# Substitutions in a nanobody against a DUF211 domain-containing protein

The target is the DUF211 domain-containing protein from a Micrarchaeota archaeon.

Target sequence: MTTIRRLVLDVMIPLNVPSSELALKLSKLTGVDGVDLLVTEVEHRIEKAKITMEGENINLDAVRTLLDKTGASLQGVDRITCGKRVVG

Starting nanobody, numbered sequentially along the chain: QVQLQESGGGLVQSGGSLRLSCAASRNISSLFWLGWYRQAPGNQRELVASITNRGVTNYVDSVKGRFTISRDIAENTVYLQMNSLNPEDTAVYYCKGERLGRGGLLEYWGKGTQVTVSS

The predicted pose of the binder on its target:
Amino acid sequence: MTTIRRLVLDVMIPLNVPSSELALKLSKLTGVDGVDLLVTEVEHRIEKAKITMEGENINLDAVRTLLDKTGASLQGVDRITCGKRVVG
Amino acid sequence: QVQLQESGGGLVQSGGSLRLSCAASRNISSLFWLGWYRQAPGNQRELVASITNRGVTNYVDSVKGRFTISRDIAENTVYLQMNSLNPEDTAVYYCKGERLGRGGLLEYWGKGTQVTVSS
């Protein structure tokens, strides 16, 4: 079964939402093994960040839902890496 | 699309109080920042008070101790309690909300409510 293994996201985050809290919540989603969040810019009560996610089966809809619940916004997807999940 | 509607303005004597309401058409928690602005004739619109979706408030110096911003999530409403009013507070008061969407920052403005403070 081909699954999403890596995502690189452009995200805007309200400044009053801790980026560490968002990164931790994303890392706890089913199918996610790790999250790296890099703040690239701060402007007008928001932070722009590049979020790299890796895992066995990343559910992009679950990612979008979590971002919406926190008040963050997915601005674009810079990278999607897919592959077959072959398990011995 | 969020729609904001102010109410509670009117004529009041100096020293009096008013409570303004700003009702939102959808869940107010999606607005990470809400603010009350005011505009007197011939002046630019100025921020008076603000509140975040986490409850952090800020005020300009001229209203500190007299005005209180608050929110009621269940009613999708933000309030501005204005005490010890003076004629310099006379203005049209506007509610502004901010959220993030696909295109970046989205700003929503109400139509305004007139506050007139007589001497």

Every structure and binding outcome described here is computed rather than measured.

## Gly101Val

What happens when valine replaces Gly101 in the nanobody's CDR3?

Result: The variant is predicted to bind more weakly than the starting design, which remains the current lead. The Gly101 backbone hydrogen-bonds to target Ser73 and Gln75, whereas the valine variant cannot be placed reliably. A branched side chain may restrict the backbone shape those bonds need.

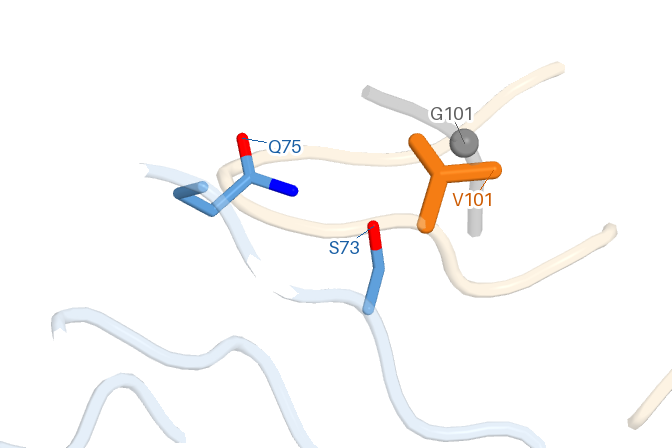
Gly101Val laid onto the earlier design's pose, with the old residue gray, the new one orange, and target Ser73 and Gln75 blue. The close-ups each come from a single predicted structure, whose polar contacts are dashed; the text goes by what most predictions agree on, which may be fewer bonds.

## Gly104Asp

How does aspartate fare a little further along CDR3?

Result: Gly104Asp is predicted to weaken binding and is dropped. Gly104 only grazes target Met12 and Gln75, and the variant's binding mode is uncertain, so the contacts do not explain the loss.

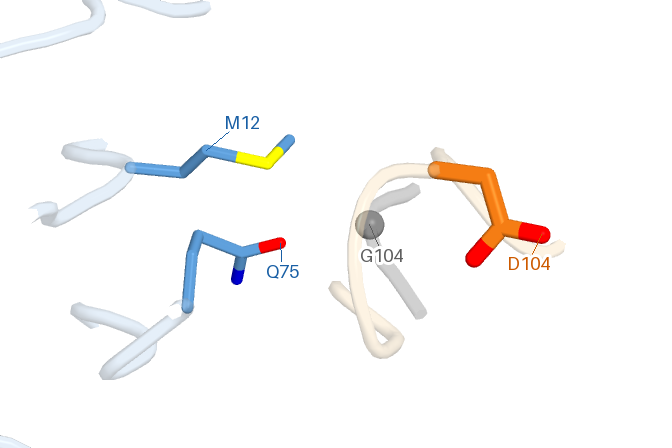
Gly104Asp beside target Met12 and Gln75.

## Phe32Gly + Arg102Ala

What follows from trimming two large side chains, in CDR1 and CDR3?

Result: The pair is inferior by the score and is set aside. Phe32 rests against target Pro14, while Arg102 brushes target Ser73 and Gln75. No dependable complex emerges without them. Lost aromatic packing is a plausible cause, but the two effects cannot be separated.

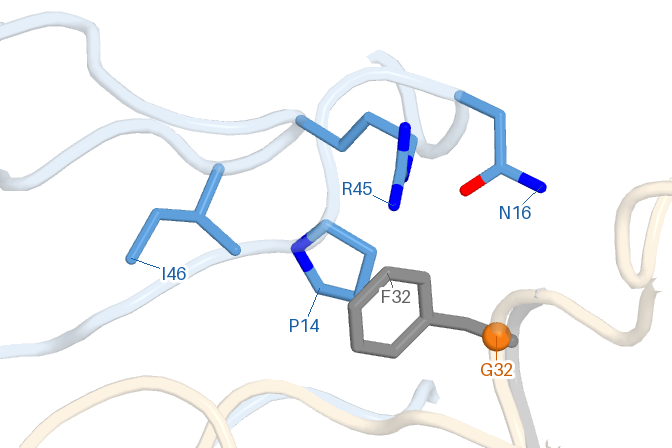
Phe32Gly laid onto the earlier design's pose, with target Pro14, Asn16, Arg45 and Ile46.

## Asn53Ala + Gly104Glu

What if alanine in CDR2 accompanies glutamate in CDR3?

Result: Predicted binding is weaker, and neither substitution is kept. Alanine lacks the amide of Asn53, which hydrogen-bonds to target Asn16, and glutamate adds charge where Gly104 skims target Met12 and Gln75. The new contacts are uncertain, and either change could be responsible.

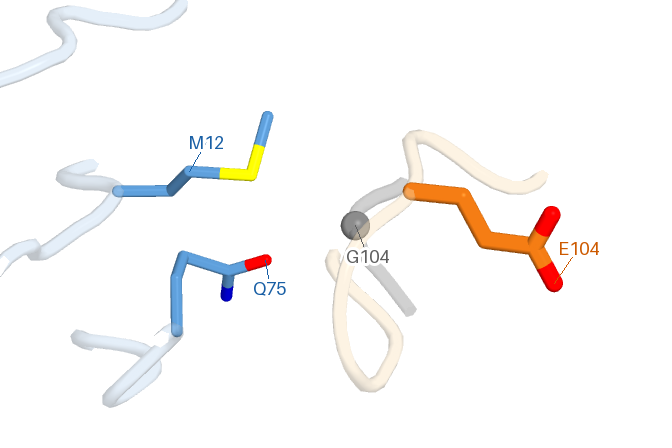
Gly104Glu near target Met12 and Gln75.

## Val56Asp

Does it matter if the hydrophobic Val56 of CDR2 becomes acidic?

Result: Val56Asp is predicted to strengthen binding and gives the new lead. Valine has no consistent target contact, while aspartate lightly meets target Asn16, and binder Arg54 now lies against target Val17. The benefit may be indirect, through a small adjustment of CDR2.

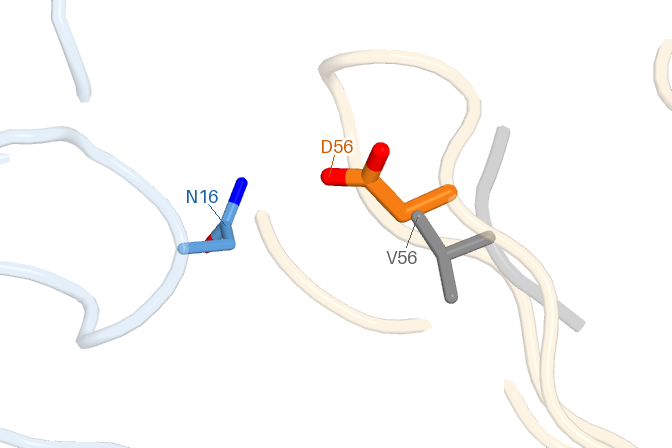
Val56Asp with target Asn16.

## Gly104Asp on the Val56Asp background

With Asp56 in place, what does Gly104Asp do?

Result: It is inferior to the current lead by the score and is discarded. Glycine's marginal contacts with target Met12 and Gln75 give way to an uncertain pose. Every acidic variant here has lost ground, suggesting that the loop needs glycine's flexibility or tolerates negative charge poorly.

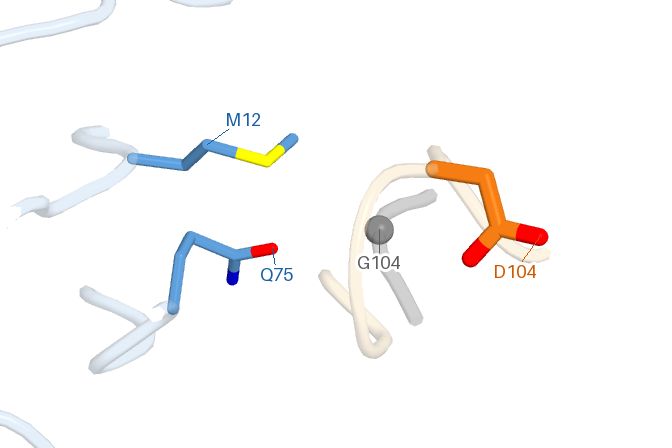
Gly104Asp alongside target Met12 and Gln75.

## Phe32Leu

How does leucine compare with the aromatic Phe32 of CDR1?

Result: Phe32Leu is predicted to bind far more weakly, so phenylalanine stays. Its ring sits against target Pro14, and the leucine variant finds no convincing placement. Aromatic faces pair well with proline rings, so hydrophobicity alone may not suffice.

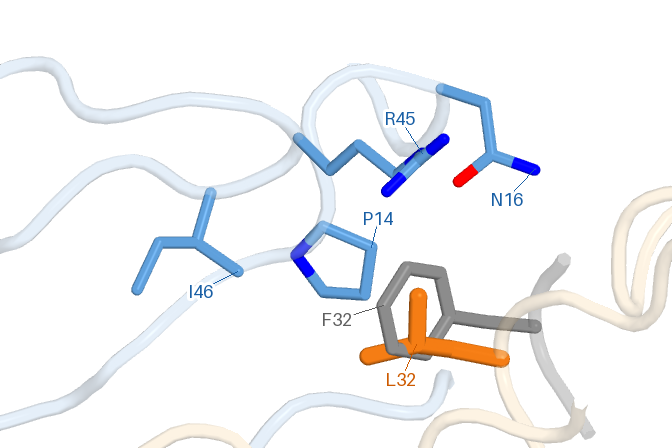
Phe32Leu among target Pro14, Asn16, Arg45 and Ile46.

## Glu98Gln

What is the effect of turning the CDR3 acid Glu98 into its amide?

Result: Predicted binding weakens sharply, and the lead is unchanged. Glu98 forms a salt bridge with target Arg45, while the variant has no trustworthy pose. Glutamine keeps the size and can still hydrogen-bond, which points to the negative charge as the important feature.

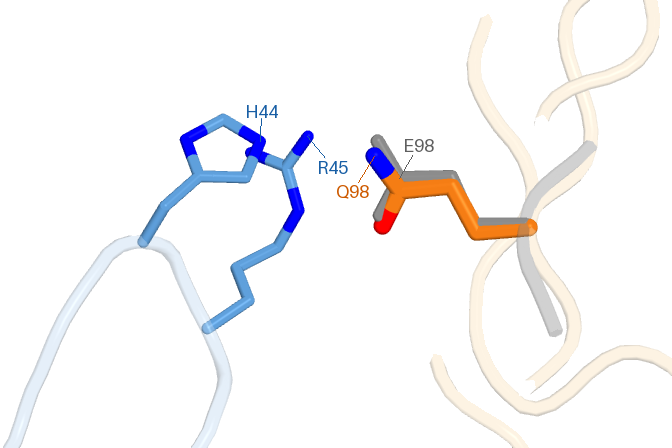
Glu98Gln laid onto the earlier design's pose, with target His44 and Arg45.

## Leu100Tyr

What comes of putting an aromatic ring at position 100 of CDR3?

Result: Leu100Tyr is far inferior by the score and is not kept. Leucine nestles among target Met12, Ile13, Pro14 and Ile46, a nonpolar patch. The tyrosine variant cannot be positioned with confidence, perhaps because its longer, hydroxyl-tipped side chain fits that patch poorly.

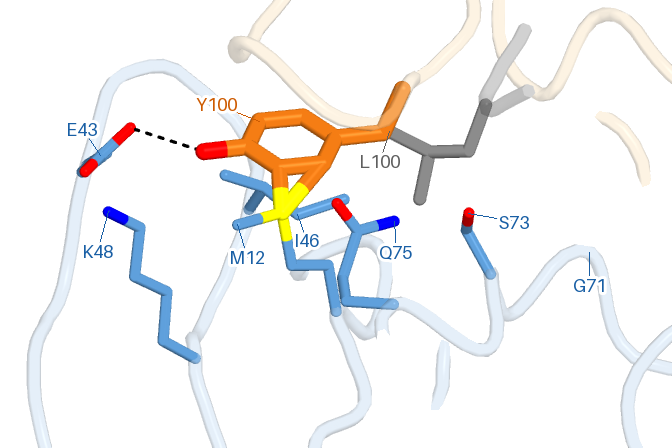
Leu100Tyr with target residues including Met12, Ile46, Ser73 and Gln75.

## Trp33Asp

How does the design respond to aspartate in place of CDR1's Trp33?

Result: The substitution is predicted to weaken binding greatly, so tryptophan remains. Trp33 lies against target Arg45, a pairing that can offer cation–π attraction. Aspartate could in principle form a salt bridge there, but no reliable complex appears, suggesting that the broad ring matters.

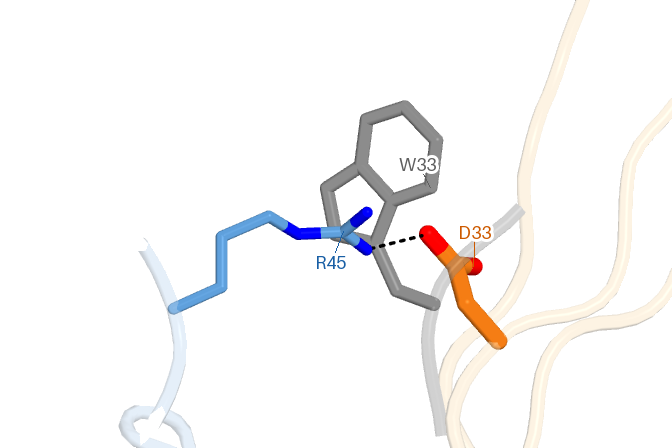
Trp33Asp next to target Arg45.

## Phe32Tyr

What difference does a hydroxyl on the binder's Phe32 make?

Result: Phe32Tyr is predicted to bind much more weakly and is rejected. The ring that meets target Pro14 is retained, yet the pose becomes uncertain. Taken with Phe32Leu, this suggests a site sensitive to both shape and polarity.

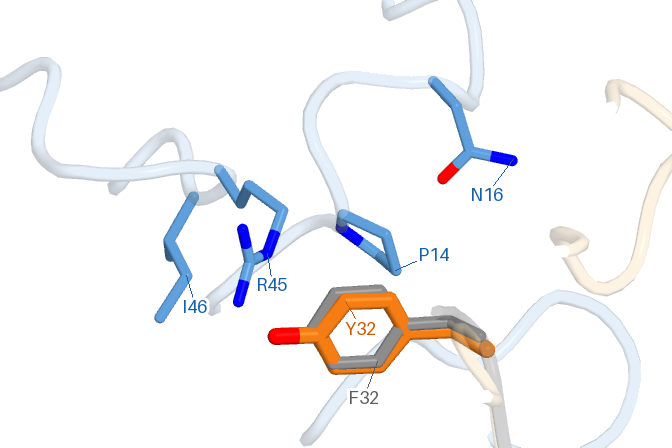
Phe32Tyr with target Pro14, Asn16, Arg45 and Ile46.

## Thr52Trp + Asn53His

What happens when two small polar neighbors in CDR2 both acquire rings?

Result: This variant is predicted to bind far more tightly and becomes the current lead, retaining Asp56. Where Thr52 leans only on target Asn16, tryptophan spans target Leu15, Asn16 and Arg45. Asn53 hydrogen-bonds to target Asn16, whereas histidine meets target Pro14 and hydrogen-bonds to the backbone of target Thr70.

Binder Leu100 loses its contact with target Ile13, but the wider coverage by CDR2 appears to outweigh that. This comparison alone cannot divide the credit between the substitutions.

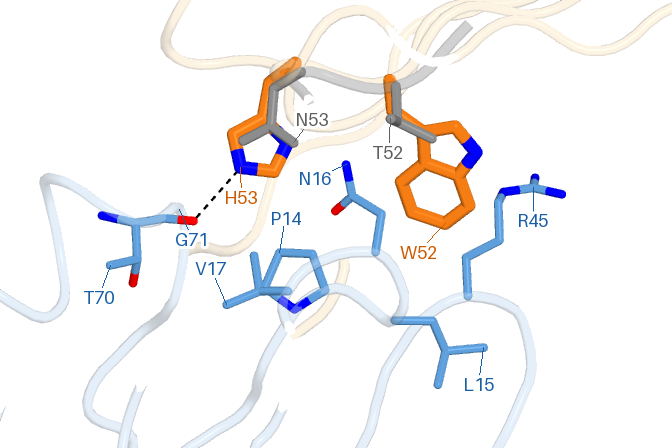
Thr52Trp + Asn53His with target residues including Pro14, Leu15, Asn16, Arg45 and Thr70.

## Leu105Val

How does a shorter hydrophobic side chain fare at position 105 of CDR3?

Result: Leu105Val is superior by the score and is carried forward. Leucine scarcely reaches target His44, whereas valine settles against the nonpolar target Ile46.

Other CDR3 contacts shift too. Binder Leu100 trades target Ile46 for Ala72, and the Gly101 backbone loses its hydrogen bond to target Ser73. The backbone of binder Gly103 gains bonds to target Lys48 and Gln75. The gain may therefore reflect a reseating of the whole loop.

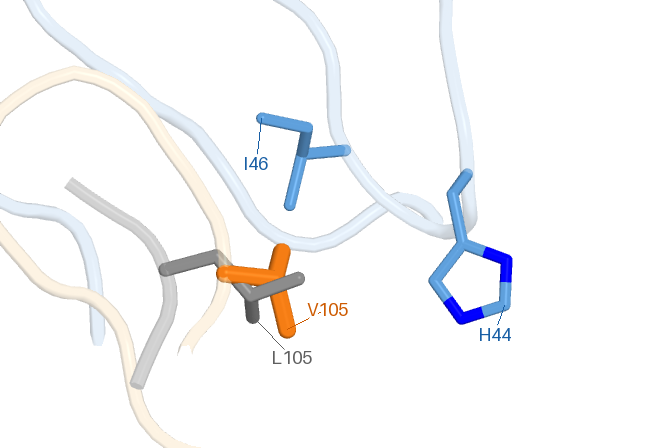
Leu105Val beside target His44 and Ile46.

## Glu98Tyr

What if tyrosine takes the place of the binder's Glu98?

Result: Predicted binding is far weaker, and glutamate stays. In the current lead, Glu98 hydrogen-bonds to target His44 and lies along target Arg45, forming a salt bridge with it. The tyrosine variant has no well-defined pose. As with glutamine, the missing charge is a likely cause, though bulk may add to it.

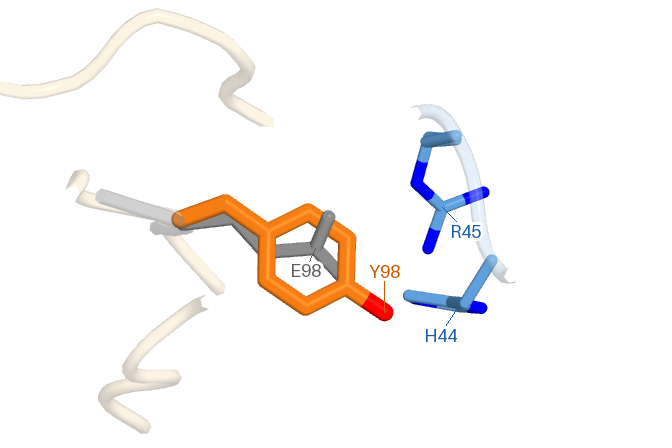
Glu98Tyr laid onto the earlier design's pose, with target His44 and Arg45.

## Trp33Asp on the Trp52 background

Now that the binder carries Trp52, His53 and Val105, what does Trp33Asp do?

Result: It is again far inferior by the score and is dropped. Trp33 still rests on target Arg45 in the lead, and aspartate leaves the complex uncertain. Binder Trp52 touches the same arginine but apparently cannot compensate.

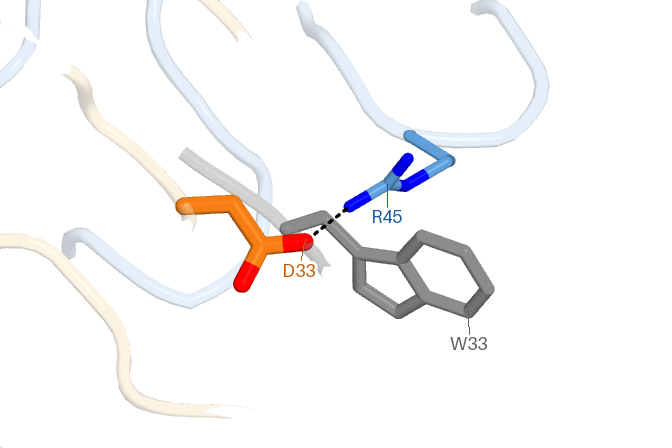
Trp33Asp with target Arg45.

## Trp52Thr

What follows if binder position 52 returns to threonine while His53 stays?

Result: Trp52Thr is predicted to weaken binding greatly, so the lead keeps tryptophan. Trp52 here covers target Pro14, Leu15, Asn16 and Arg45, while threonine touches and hydrogen-bonds to Asn16 alone. Binder Arg54 no longer sits close to the like-charged target Lys25, but any relief is evidently too small. This reversal isolates a large contribution from Trp52 and leaves that of His53 unknown.

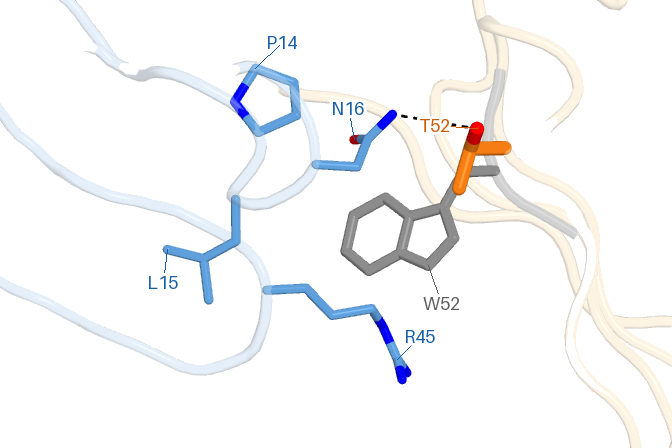
Trp52Thr with target Pro14, Leu15, Asn16 and Arg45.

## The resulting design

The best design overall carries Thr52Trp + Asn53His + Val56Asp + Leu105Val. It is predicted to bind far more tightly than the starting nanobody, with moderate confidence in the modelled interface.

Final sequence: QVQLQESGGGLVQSGGSLRLSCAASRNISSLFWLGWYRQAPGNQRELVASIWHRGDTNYVDSVKGRFTISRDIAENTVYLQMNSLNPEDTAVYYCKGERLGRGGVLEYWGKGTQVTVSS

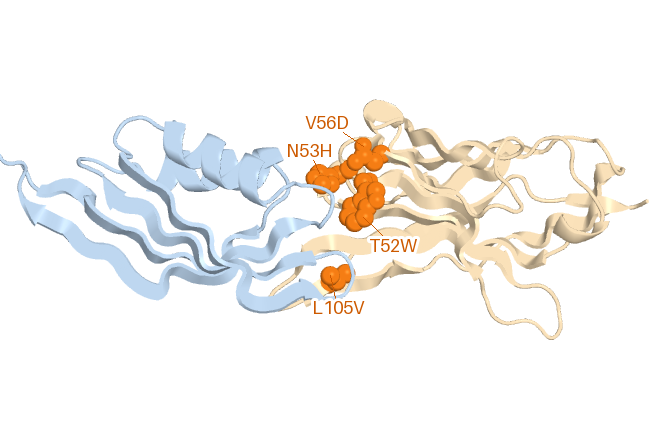
The whole final complex, with the target pale blue, the binder pale orange and the side chains that differ from the start as orange spheres.

## What this target wants from a binder

The predictions favor aromatic coverage of target Pro14 through Asn16 and of target Arg45, supplied by binder Phe32, Trp33 and Trp52. They also favor a negative charge at binder position 98, paired with that arginine. In CDR2, His53 reaches the backbone of target Thr70, Arg54 forms a salt bridge with target Glu21, and aspartate is preferred to valine at position 56.

In CDR3, the models favor aliphatic side chains: Leu100 against target Met12 and Pro14, and Val105 against target Ile46. Binder Gly101 and Gly103 supply backbone hydrogen bonds to target Gln75.

The binder changes to avoid, on these predictions, are neutralizing Glu98, exchanging Trp33 for an acid, shrinking Trp52, enlarging Leu100 to tyrosine, and putting valine at 101 or an acid at 104. At position 32, even the close relatives leucine and tyrosine are strongly disfavored in place of phenylalanine.